A binder for the protein component of bacterial ribonuclease P has to cover exposed hydrophobic side chains while coping with the arginines and lysines crowded around them. The structures and outcomes here are all computed rather than measured, with each effect judged by comparing predicted interfaces.

The target sequence: MPSQCFSKVRRLRRRGEFKRVFDLALRTHGRFLSVLMAPNEMGASRLGIVASRKLGDAVRRNRAKRLIREVFRKSSPLLFKSAVDLVVIPRRELFDATYPSLENDFLSAVKRCVARLPADGTR

The starting nanobody: EVQLVESGGGLVQPGRSLTLSCAASGFTVSDIYMGWYRQAPGKQRELVAAIIDDMILYADSVKGRFTISRDNAKNSIYLQMNSLRPEDTALYYCAAEDFIDGPAQYWGQGTQVTVSS

The two are predicted to dock like this:
Amino acid sequence: MPSQCFSKVRRLRRRGEFKRVFDLALRTHGRFLSVLMAPNEMGASRLGIVASRKLGDAVRRNRAKRLIREVFRKSSPLLFKSAVDLVVIPRRELFDATYPSLENDFLSAVKRCVARLPADGTR
Amino acid sequence: EVQLVESGGGLVQPGRSLTLSCAASGFTVSDIYMGWYRQAPGKQRELVAAIIDDMILYADSVKGRFTISRDNAKNSIYLQMNSLRPEDTALYYCAAEDFIDGPAQYWGQGTQVTVSS
């Protein structure tokens, strides 16, 4: 089967989009990754990933990005009742994680951010 | 123990320049995400400029006038502010965020910049 199901992840691409998140975001830190979350007015949630060169070579950084895109894609829609922009920053320990532990860490970090967002009624 | 010490603020006339410095201790500035924020009276703090790994970010209001830089030898970051305007008047803060090895956020005490005739 073609990999068509993976084409649905919307991404942050421009520096202005990253700047907005770093300026406004609620920040939470898990064992394997950090999450910065800001509401958006785009009608859909979007993902940016900042994988530092301190994590290793391009192969390692791209593996981290793939894992983060997968956990984001599998996230329950209920976690994002309002559309949000996320910036996810892998920590060094990510490469020691099992997939289930990474997924749980991501969901926990996201839930802590969501709990601090204003009540839904947004644009 | 982490410390950030800003300096270089002052009173200047519109159109002039200032250079802000932020000396860091307790970490290496090349290993951490750093930036400058400002807060004018009665307004929310806003991001002015940041160095995030190899990405440099500026607020739209300062692009082309301000330049952020890093000097690893002095373990410092700088904000060169050219063509200053009265609306740049604010308390300027240095901030550091370590996302990789020890998630923590640090702030300096701030340095005042006043742009007035």

Numbering runs sequentially along each chain, with no antibody scheme, and all mutations are in the binder.

The first mutant is L57D, in CDR2, where the leucine lies against target R15, F18 and K19. It scores far below the starting design, and the binder can no longer be placed reliably. Despite the positive charges nearby, this helical patch probably needs a nonpolar partner for its ring and aliphatic stems.

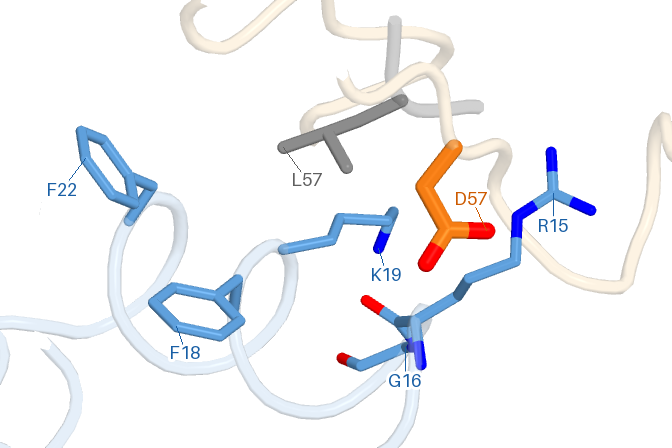
L57D near target R15, F18, K19 and F22, with the old side chain in gray, the new one in orange and target residues in blue. The close-ups each come from a single predicted structure, whose polar contacts are dashed; some don't hold up in repeat predictions, and the text doesn't count them.

The next mutant pairs Y33L in CDR1 with D101F in CDR3. The tyrosine rests on target V50 and I89, and the aspartate forms a salt bridge with target R92. The modelled interface deteriorates sharply, leaving no trustworthy pose, and either mutation could be responsible.

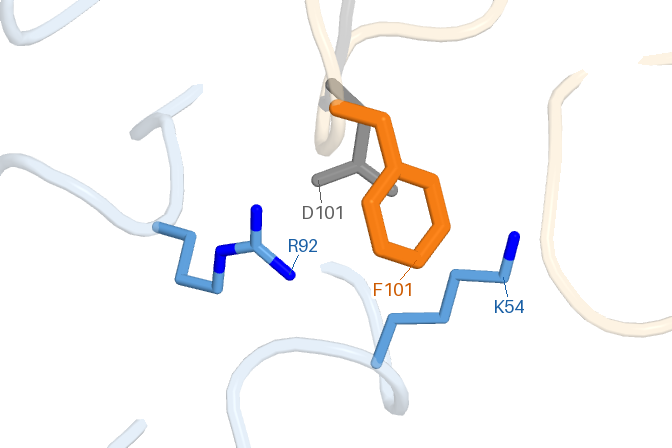
D101F beside target K54 and R92.

D101R alone reverses the charge facing target R92. It scores about level with the starting design. The arginine finds no lasting partner, while binder D31 gains a salt bridge to target K54, which may offset the lost one.

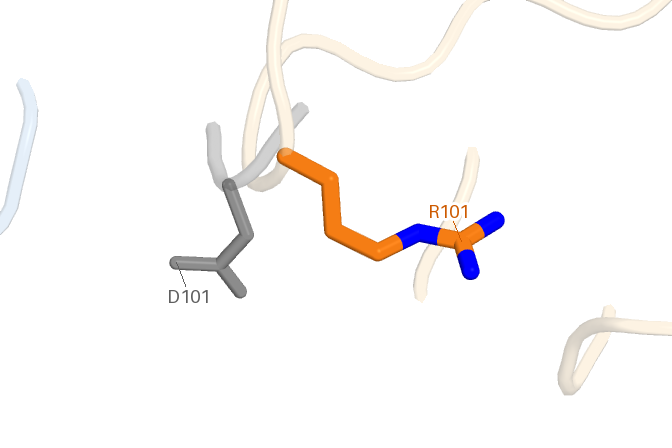
D101R, with the old binder superimposed on the new pose.

F99L shrinks a CDR3 side chain that spans target F22, H29, S34, L36 and I89. Predicted binding is essentially unchanged, and the mutation is not kept. Leucine holds on to target S34 and I89 and adds a backbone hydrogen bond with S34, perhaps making up for its shorter reach.

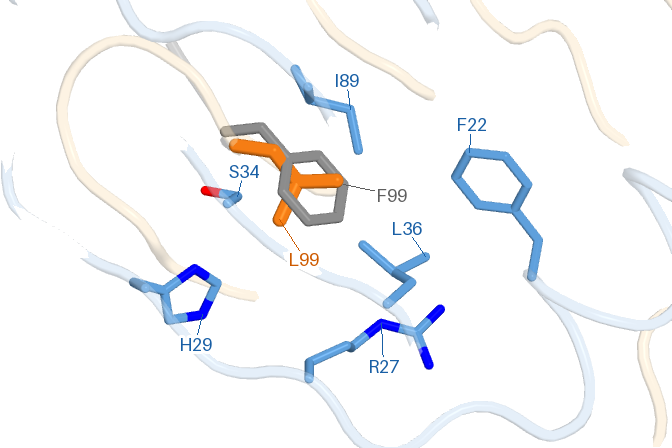
F99L among target F22, H29, S34, L36 and I89.

L57F puts a ring where leucine meets target R15, F18 and K19. This mutant is expected to be a weaker binder than the starting design. The phenylalanine keeps those neighbours and also reaches target F22, so the contacts do not explain the loss, though its shape may fit less well.

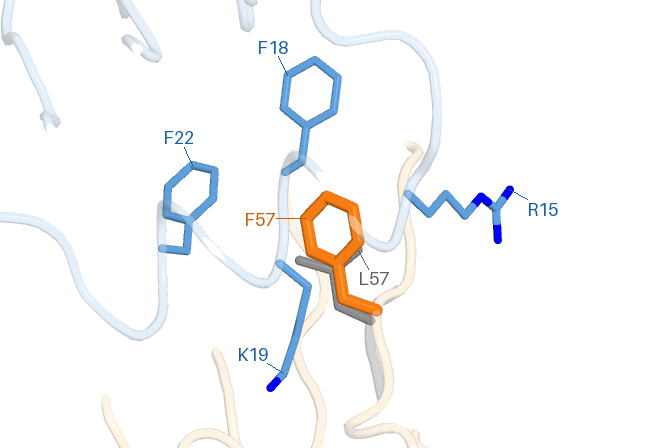
L57F against target R15, F18, K19 and F22.

I100R replaces a CDR3 isoleucine that leans on target S52 and R92. The mutation is predicted to diminish binding. The arginine only grazes target R91, and binder R70 now sits near the like charge of target R53. Lost packing and repulsion are both plausible causes.

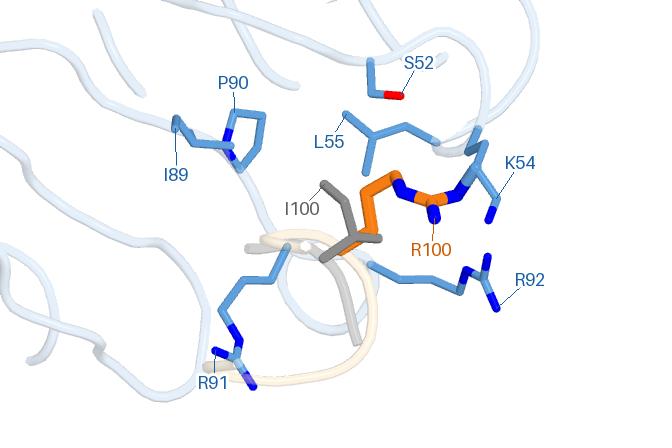
I100R near target S52, R91 and R92.

Y33F removes the hydroxyl from the tyrosine resting on target V50 and I89. The modelled interface improves greatly, and this mutant becomes the running best. The ring now meets target F22, as does binder framework residue L47, which also gains a backbone hydrogen bond with target K19. Binder I52 picks up target V50. Shedding a polar group probably lets this hydrophobic cluster settle more closely.

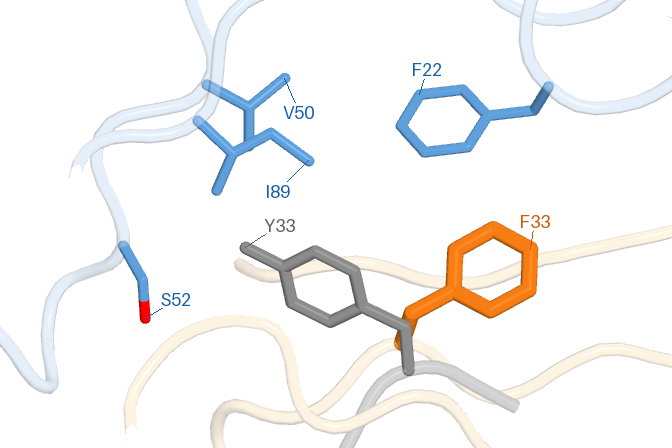
Y33F among target F22, V50, S52 and I89.

With Y33F carried forward, M55L changes a CDR2 methionine that touches target F18. It scores below the running best. Leucine touches both target R15 and F18, so the contacts offer no clear reason; the flexible, unbranched methionine may simply conform better.

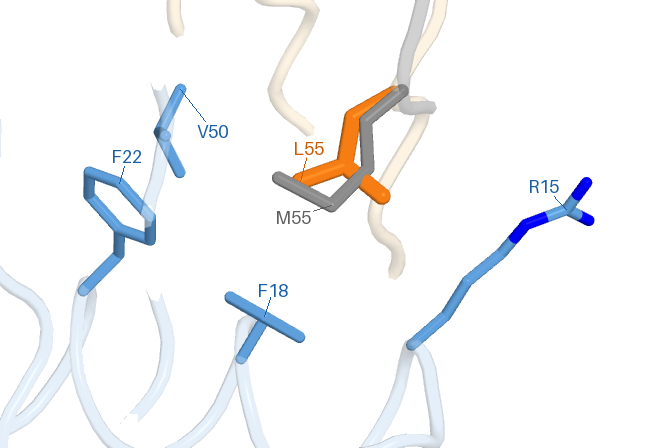
M55L beside target R15 and F18.

I52V and D101P come together, altering a CDR2 isoleucine on target F22 and V50 and the aspartate that now bridges target K54 and R92. The pair is predicted to diminish binding. Valine keeps the same partners, while proline has a backbone hydrogen bond with target R91 but no salt bridges. Binder D53 also loses its hold on target S52 and R53. Thinner packing, lost charge or a stiffer loop could each contribute.

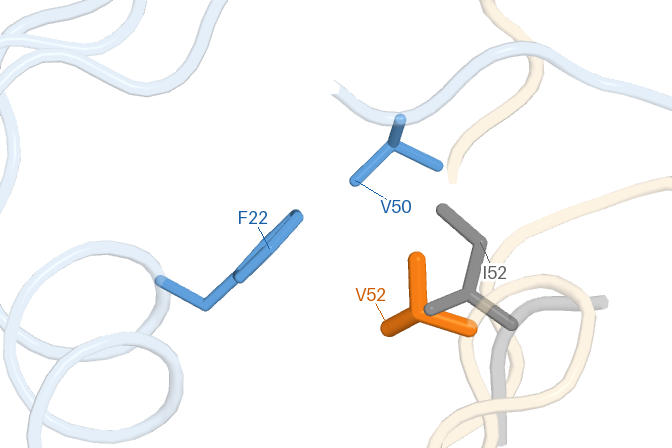
I52V against target F22 and V50.

Another mutant combines G102S and Q105R in CDR3. The glycine makes a backbone hydrogen bond with target R91, and the glutamine has no regular partner. This one scores above the running best and takes its place, so both mutations join Y33F. Curiously, the serine makes no persistent contact, and the arginine lies near the like charge of target R27. The benefit may be indirect, since backbone hydrogen bonds appear between binder F99 and target S34 and between binder I100 and target R91. Neither mutation can be credited separately.

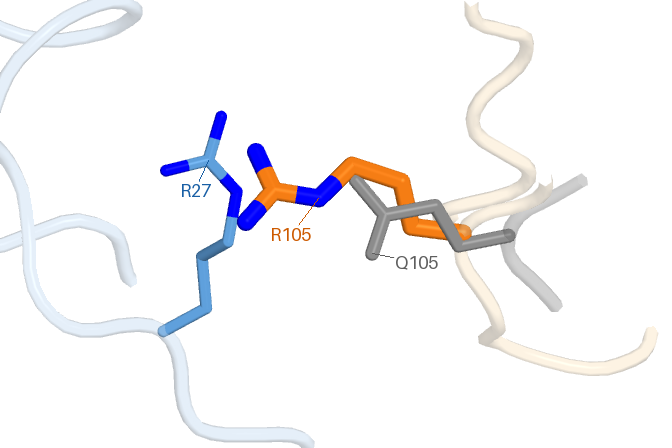
Q105R near target R27.

I100T alters the isoleucine that now lies against target K54 and R91 and hydrogen bonds to the latter. Predicted binding hardly moves, and the running best stands. Threonine touches target L55 and forms a backbone-to-backbone hydrogen bond with target R92, apparently an even exchange.

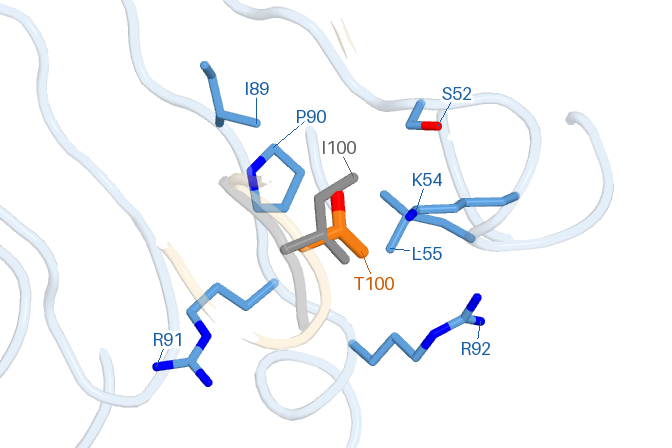
I100T among target K54, L55, R91 and R92.

D101N with R105L removes a charge of each sign. The aspartate has salt bridges to target K54 and R92, and the arginine sits by target R27. The result is expected to be a much weaker binder. Leucine settles against target R27, and asparagine hydrogen bonds with target R91 and R92, but the salt bridges vanish, as do hydrogen bonds made by binder D53, F99 and I100. The loops seem to seat less well, though the mutations' shares cannot be separated.

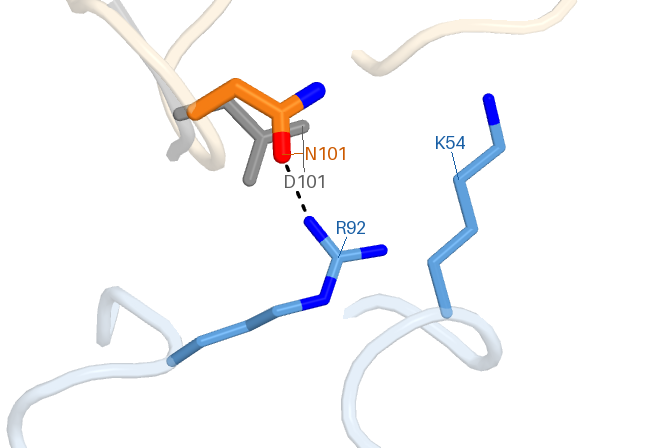
D101N beside target K54 and R92.

D54P replaces the CDR2 aspartate that pairs with target R53. The modelled interface deteriorates. Proline has no stable contact, and binder D53 slips off target S52, which suggests a cost from the lost salt bridge, the constrained backbone or both.

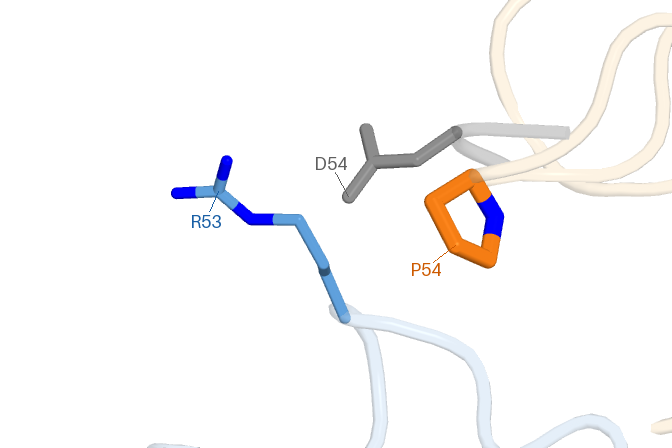
D54P near target R53.

L57I and A59S both fall in CDR2, where the leucine now covers target R15, F18, K19 and F22 and the alanine just brushes K19. This mutant scores far below the running best. Serine remains marginal, while isoleucine keeps target R15 and K19 but loses both rings. Binder L47 also loses target F22 and its hydrogen bond with K19. Branching nearer the backbone at position 57 may spoil the fit, although an effect of A59S cannot be excluded.

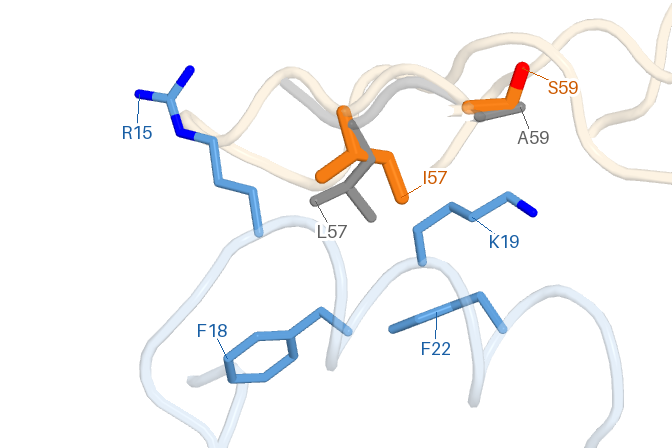
L57I and A59S near target R15, F18, K19 and F22.

F33V with I100D changes the ring on target F22 and the isoleucine on target K54 and R91. The expected result is a weaker binder. Valine falls out of steady contact. The new aspartate forms salt bridges with target K54 and R92, but binder D101 loses its own to K54, and binder F99 loses its hydrogen bond with target S34. The neighbouring acids may compete for partners, leaving little to repay the lost packing.

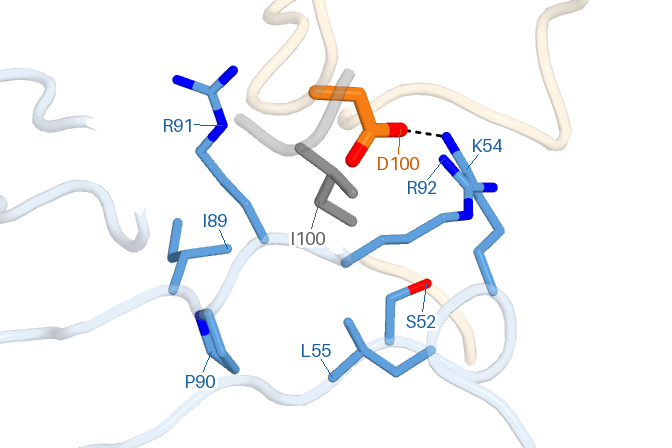
I100D among target K54, R91 and R92.

F99E puts a carboxylate in place of the ring covering target F22, H29, S34, L36 and I89. It is predicted to diminish binding severely. Glutamate hydrogen bonds to target H29 and S34 and still touches I89, but gives up F22 and L36, and binder L47 leaves target F22 too. Since leucine also gives up those partners and is tolerated in the starting design, the likelier problem is a charge on a largely nonpolar surface.

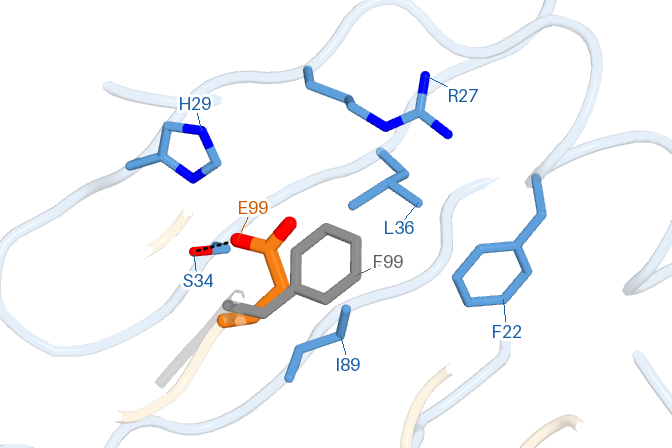
F99E among target F22, H29, S34, L36 and I89.

The best design overall carries Y33F, G102S and Q105R. It scores far above the starting nanobody, and its interface is predicted with confidence.

Its sequence: EVQLVESGGGLVQPGRSLTLSCAASGFTVSDIFMGWYRQAPGKQRELVAAIIDDMILYADSVKGRFTISRDNAKNSIYLQMNSLRPEDTALYYCAAEDFIDSPARYWGQGTQVTVSS

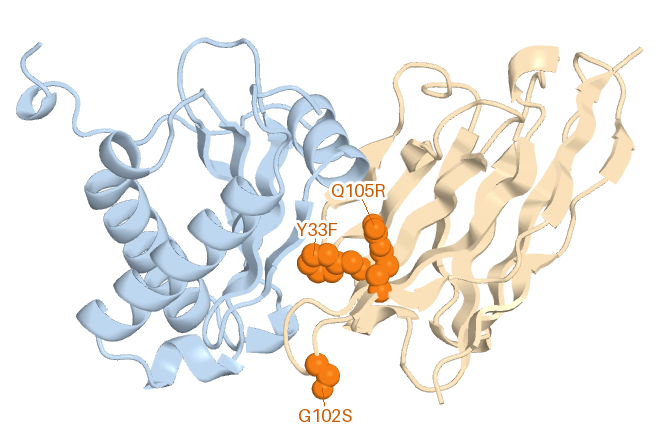
The final complex, with the target in pale blue, the binder in pale orange and the side chains that differ from the start as orange spheres.

Above all, the predictions favor well-fitted nonpolar side chains around target F18 and F22 and across the adjoining strands. In the binder, that means phenylalanine at 33, leucine at 57, methionine at 55 and phenylalanine or leucine at 99, supported by L47 and I52. Shape seems to matter as well as hydrophobicity, since L57F and M55L both add contacts yet score lower.

Along the basic rim, the favored design pairs binder D54 with target R53, binder E97 with target R27, and binder D101 with target K54 and R92, although D101 is replaceable in the starting design and E97 is untested. Binder position 100 accepts isoleucine or threonine, and S102 and R105 are favored as a pair. The predictions argue against acids at 57 or 99, arginine at 100 and proline at 54, and, less certainly, against trading the ring at 33 for a smaller aliphatic group. Positive as this target is, they favor negative charge at the rim and a hydrophobic centre.